Designing a minibinder against a bacterial ClbS/DfsB family four-helix bundle protein

Target sequence: MTEVADPEAALWKVLVEYIELKTSELRRQIGDFESKWKMSFAEFAERCGNDTLGQDPFSYEVESDYWEWDGAETLLAHYRTLQSQWM

Starting minibinder, the first template: NLEPMSLEEARRAVRNARSVREFVEAVARFLESLEVDPYRRLAARRRRILAADPERARRYYARVAGLPPQ

Predicted starting complex, target first:
């Protein structure tokens, strides 16, 4: 307390920077998938499910990208929710 | 891993810190817990998706079990 003038304001600045860092990293990862597949994740998932992707949706490449992309979208939504609730 | 430290718990810890060292330690603990929580949510989400699609679940778990080390 005595050495940190405004500890809650300092905590807040750290949180803002943390969220910015995490969302920036996730946006880059999502952007890479969007560039690779030329579509949004919503479109990608839909085409996997209805077999209109144009390649085997159960191949290692498609399944691997599906789970990694889903993970990035899920984490980004999580951090955006935290951001809206705290900030 | 650890239970997520709540924002209110973090605010209390930084208010009660008696030194810069104690402040940094409190913030570090909170940020570490923020890293764990998103991964638990992702694992839970994945489990839900696989539970709702038994065909995909079979392929997913068979692939993970049968694939050579990555």
């Amino acid at each position: 307390m005595t050495e940190v003038a405004d500890p809650e304001a300092a905590l807040w600045k750290v949180l803002v920077e943390y969220i910015e860092l995490k969302t920036s990293e996730l946006r880059r990862q999502i952007g890479d998938f969007e560039s690779k597949w030329k579509m949004s994740f919503a479109e990608f998932a839909e085409r996997c499910g209805n077999d209109t992707l144009g390649q085997d949706p159960f191949s290692y490449e498609v399944e691997s990208d599906y789970w990694e992309w889903d993970g990035a979208e899920t984490l980004l939504a999580h951090y955006r929710t935290l951001q809206s609730q705290w900030m | 891993n650890l239970e997520p430290m709540s924002l209110e718990e973090a605010r209390r810890a930084v208010r009660n810190a008696r030194s810069v060292r104690e402040f940094v330690e409190a913030v570090a603990r909170f940020l570490e817990s923020l890293e764990v929580d998103p991964y638990r949510r992702l694992a839970a989400r994945r489990r839900r998706i696989l539970a709702a699609d038994p065909e995909r679940a079979r392929r997913y778990y068979a692939r993970v079990a049968g694939l050579p080390p990555q």

All structures and binding outcomes here were predicted by computer, and none was measured.

1. F23I with R45G appeared detrimental to predicted binding. Both sat in binder helix 2. F23 had packed against target V4, P7 and A10, and the smaller isoleucine no longer reached A10. Glycine gave up R45's salt bridge to target D70 and hydrogen bond to T74. Either loss could have mattered, and the template was unchanged.

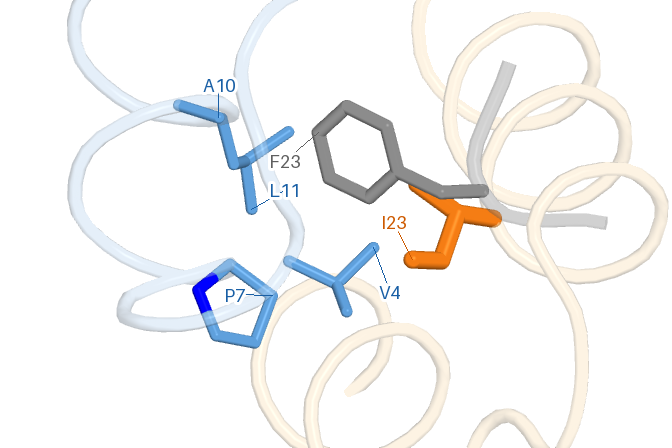
F23I beside target V4, P7, A10 and L11, with the old side chain gray, the new one orange and target residues blue. Each close-up shows one of several predicted models, with close polar atoms joined by dashes; the text counts only contacts that most of the models share.

2. The next design carried L7F and D37W, and its predicted affinity worsened. In binder helix 1, L7 had rested against target W86, while D37 in helix 2 only grazed target H78. The model could not place this variant reliably, so crowding by the larger rings remained a conjecture.

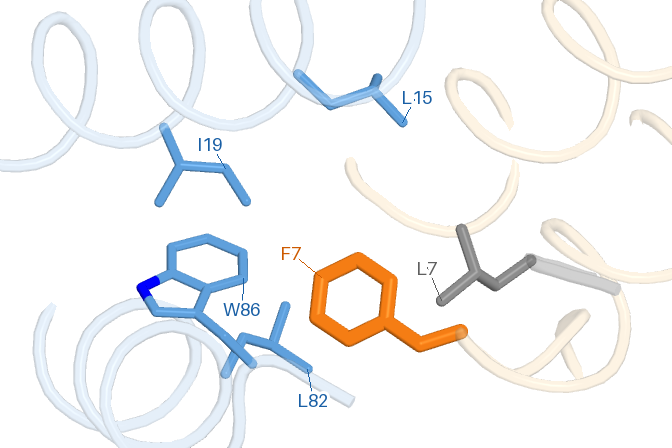
L7F near target L15, I19, L82 and W86.

3. For the L42D and L50R variant, computed affinity declined. Binder L42 had covered target G71 and T74, but aspartate made no lasting contact, perhaps repelled by nearby target D70. The binder shifted, and its R45 lost both D70 and T74. Arginine at 50 still lay against target W67, as leucine had.

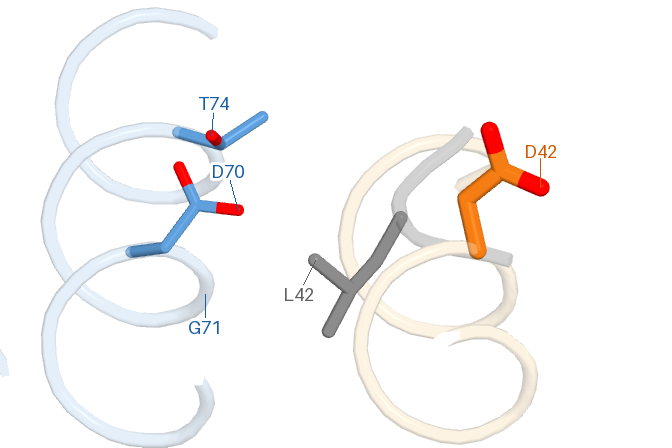
L42D with target D70, G71 and T74.

4. L7G with A10Y appeared highly detrimental to predicted binding, and no dependable arrangement emerged. Glycine removed the helix 1 side chain that had met target W86, and it also tends to loosen helices. Tyrosine added bulk where binder A10 had just brushed target L11, possibly more than would fit.

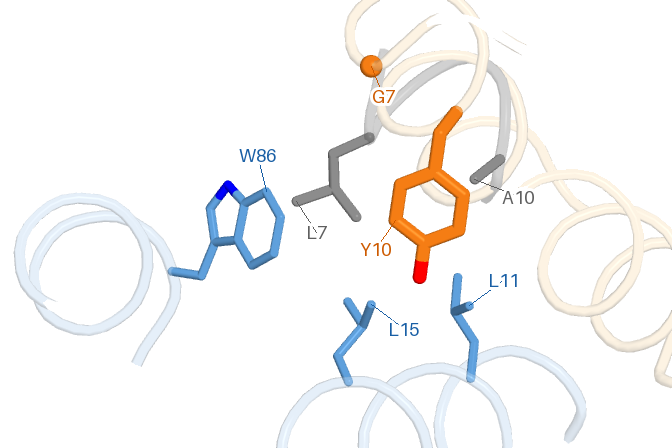
L7G and A10Y overlaid on the template's pose, near target L11, L15 and W86.

5. With V14N and Q70W, modelled affinity worsened and the binder's placement became uncertain. Binder V14, in helix 1, had nestled against target P7, E8 and L11, a largely nonpolar patch that probably suited asparagine poorly. Q70, at the binder's C-terminus, had made no persistent contact.

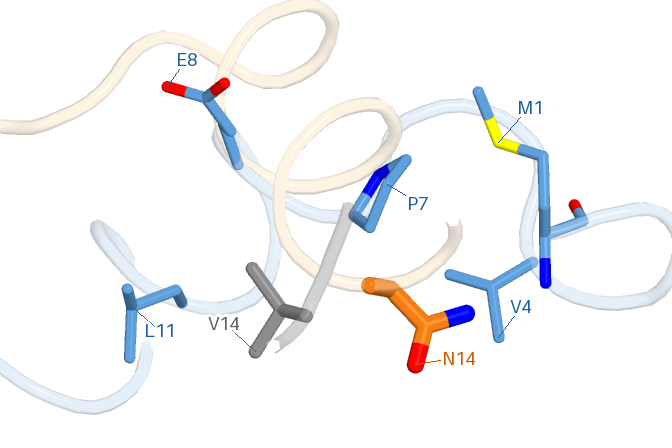
V14N superimposed on the template's pose, beside target V4, P7, E8 and L11.

6. For the L42F and Q70H variant, predicted affinity rose greatly. Where leucine had met target G71 and T74, phenylalanine lay against W67, D70 and G71. Glycine's lack of a side chain plausibly left room for a flat ring. Binder L34 gained a backbone hydrogen bond to target H78 and contact with Y79, while binder E35 exchanged target Y18 for L75. H70 stayed off the interface, making F42 the likelier cause, though it was not tested alone. This design became the template.

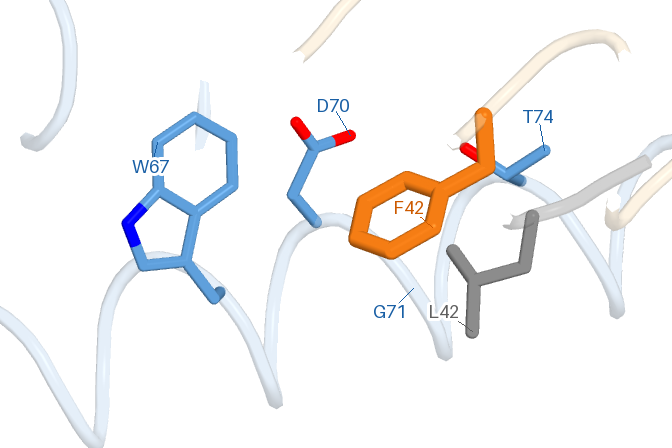
L42F among target W67, D70, G71 and T74.

7. F30M with R56W appeared very harmful to predicted binding, leaving no trustworthy model of the complex. Binder F30, in helix 2, had filled a hydrophobic patch of target L11, L15 and W86, which flexible methionine may have fitted less well. In helix 3, R56 had lain along target F58 and W67 and formed a salt bridge with E63, something tryptophan cannot do.

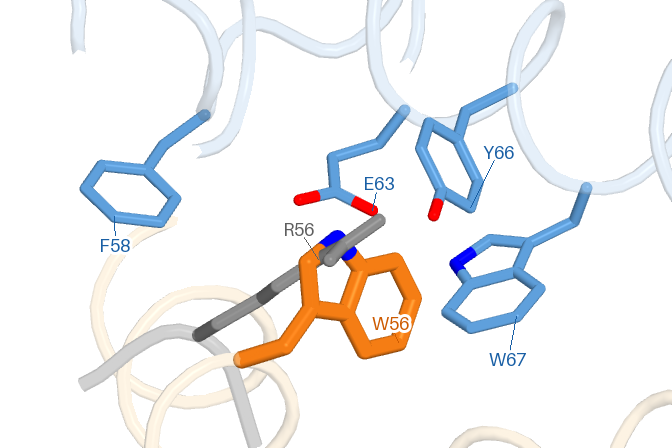
R56W placed on the template's pose, with target F58, E63, Y66 and W67.

8. V14T and E35R came next, and computed affinity worsened sharply, with no reliable placement. Threonine kept the shape of binder V14 but brought a hydroxyl to its mostly nonpolar site. Binder E35, in helix 2, had paired with target K22 and hydrogen-bonded to Y79, so arginine would presumably have set one positive charge against another.

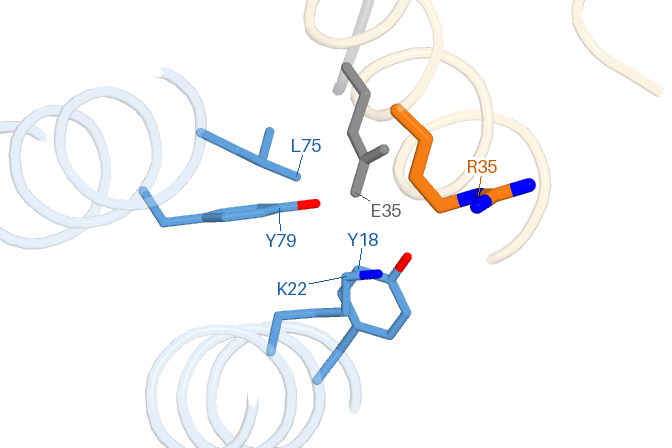
E35R overlaid on the template's pose, near target Y18, K22, L75 and Y79.

9. For the R41E and D53N variant, predicted affinity improved. In binder helix 2, R41 had scarcely reached target H78, whereas glutamate settled against T74. Loop position 53 only skimmed target F58, before and after. The new contact may have helped, but the two effects were not separated. Both substitutions entered the template.

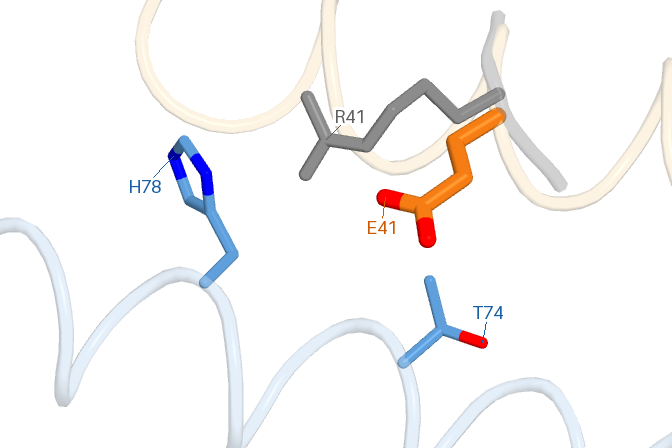
R41E beside target T74 and H78.

10. F30H with E35N appeared strongly detrimental to modelled binding. Smaller and more polar than phenylalanine, binder H30 kept target L15 but lost L11 and W86. The short, neutral N35 forfeited the salt bridge to target K22 and the hydrogen bond to Y79. Binder L7 and L34 also left W86, suggesting that this whole hydrophobic cluster had loosened.

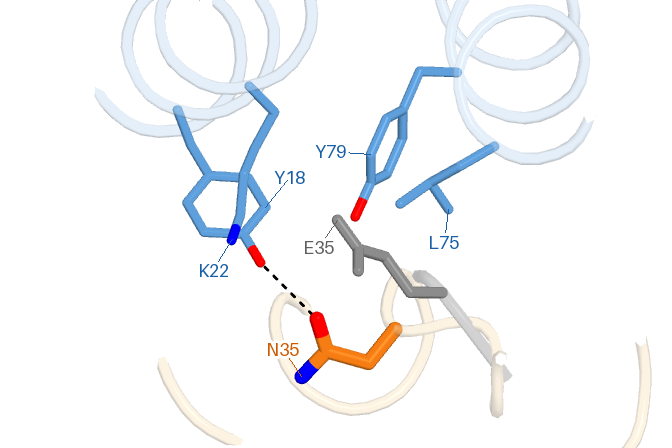
E35N with target Y18, K22, L75 and Y79.

11. Following V20Y and R46W, predicted affinity fell steeply, and the binder found no convincing position. In its helix 2, V20 had only grazed target V4, while R46 had lain against target W67. The large rings may have been hard to accommodate, but the contacts did not establish why.

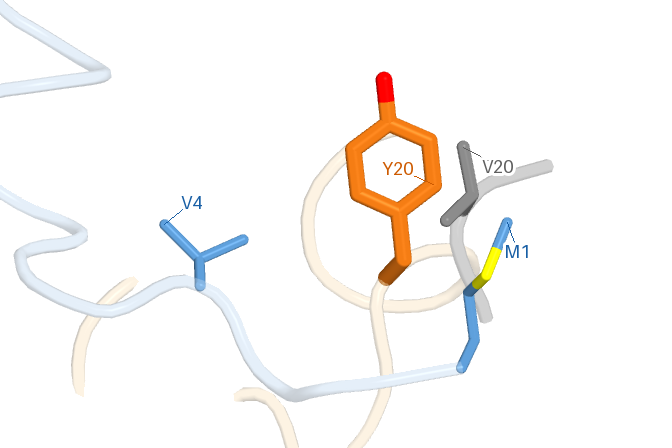
V20Y near target M1 and V4.

12. For the P38V and N53D variant, computed affinity declined. In binder helix 2, valine touched target L75 and H78 just as proline had, and the restored D53 still only brushed target F58. Binder E41 did lose target T74, but the substituted residues' own contacts offered no explanation.

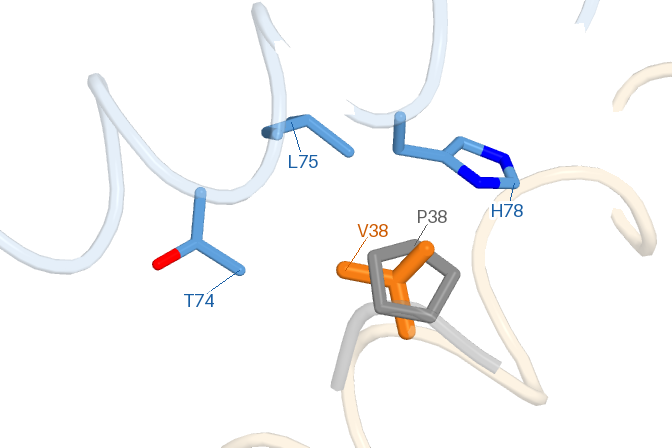
P38V against target T74, L75 and H78.

13. L31E with P38Y appeared severely detrimental to predicted binding, and the model gave no dependable complex. Binder L31, in helix 2, had packed on the ring of target Y18, where a charge was probably unwelcome. Tyrosine may also have overfilled the space that the compact P38 had occupied beside target L75 and H78.

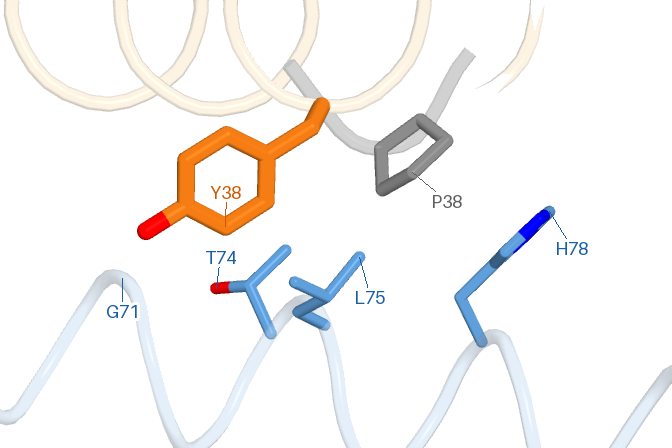
P38Y superimposed on the template's pose, with target G71, T74, L75 and H78.

14. With R11Q and L50K, modelled affinity worsened. In binder helix 1, glutamine preserved R11's contact with target E8, though without a complementary charge. Lysine at 50 hardly reached target W67, which leucine had packed against, and binder R56 and Y60 lost that ring too. Poorer coverage of W67 was a plausible cause.

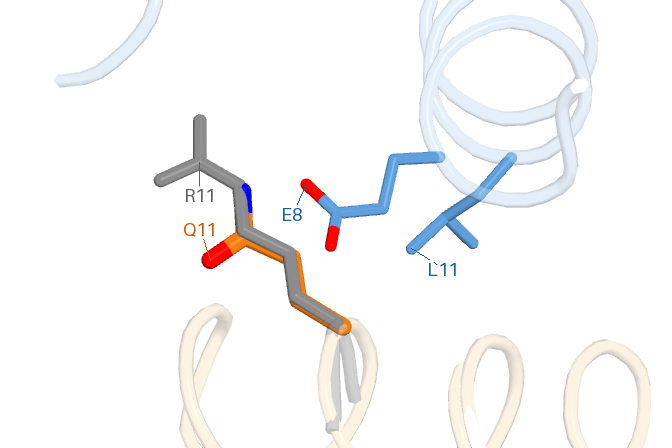
R11Q beside target E8 and L11.

15. For the F42H and R59Q variant, predicted affinity dropped greatly. Binder H42 kept phenylalanine's partners, target W67, D70 and G71, and even added a hydrogen bond to the G71 backbone, though burying a polar ring may have carried a cost. In helix 3, Q59 lost arginine's salt bridge to target D56, its hydrogen bond to the F58 backbone and most of its packing on F58. The extra bond at 42 evidently did not rescue the pair.

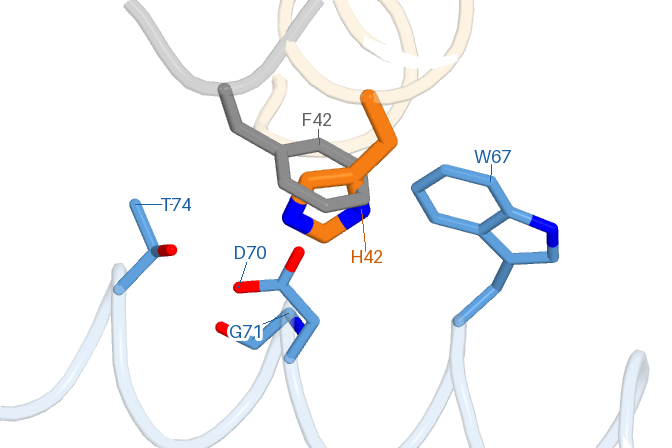
F42H with the old binder laid onto the new pose, among target W67, D70, G71 and T74.

16. L34A with F42W appeared highly detrimental to computed binding, and the binder could not be placed with confidence. Alanine removed most of the helix 2 side chain that had spanned target Y79 and W86. Tryptophan enlarged the ring that had faced target W67, D70 and G71. Either lost packing or added bulk could have been responsible.

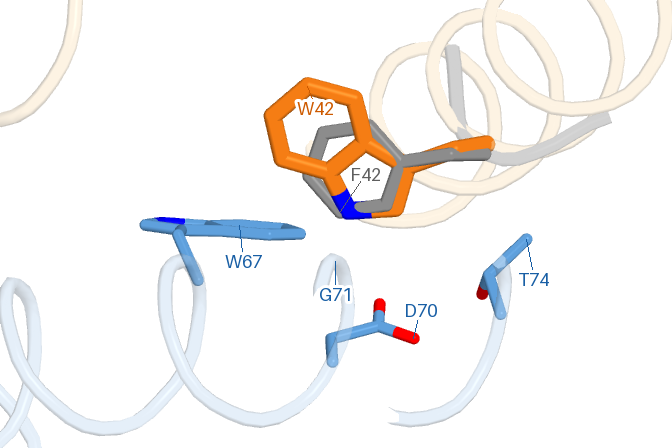
F42W near target W67, D70, G71 and T74.

17. R15P was paired with F42W, and predicted affinity worsened. Proline, which tends to disrupt helices, removed R15's salt bridge to target E8, and binder R11 and V14 in the same helix lost E8 as well. W42 kept phenylalanine's partners and hydrogen-bonded to the backbone of target W67, although binder L50 lost contact with that residue. Tryptophan could therefore fit, but neither design containing it surpassed the template.

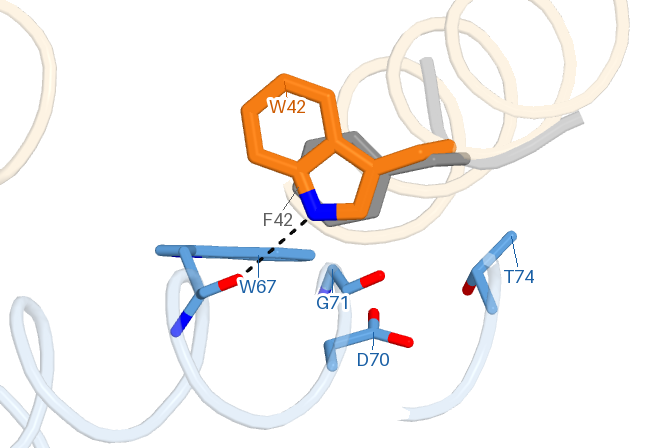
F42W alongside target W67, D70, G71 and T74.

The best overall was design 9, carrying R41E, L42F, D53N and Q70H. It had a confidently modelled interface and far better predicted binding than the start.

Final sequence: NLEPMSLEEARRAVRNARSVREFVEAVARFLESLEVDPYREFAARRRRILAANPERARRYYARVAGLPPH

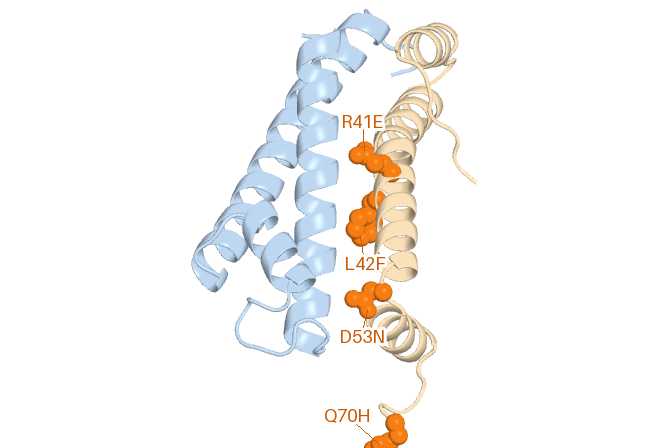
The final complex, with the target pale blue, the binder pale orange and side chains differing from the start as orange spheres.

Because substitutions came in pairs, the preferences at single positions remained inferences. The predictions favored hydrophobic binder residues along the target's helices: L7, F30 and L34 around target W86, V14 and F23 near target P7, and L31 on target Y18. They favored phenylalanine at 42, over target G71 and beside W67, with binder R46, I49, L50 and Y60 also covering W67. Compact P38 and glutamate at 41 accompanied the best result.

The predictions also favored complementary charges: binder R15 with target E8, E35 with target K22, R45 with target D70, R59 with target D56, and R56 and R63 with target E63. They disfavored designs that broke these pairs, put polar groups on the hydrophobic patches, introduced glycine or proline into the helices, or added large rings at binder positions 10, 20, 37 and 38.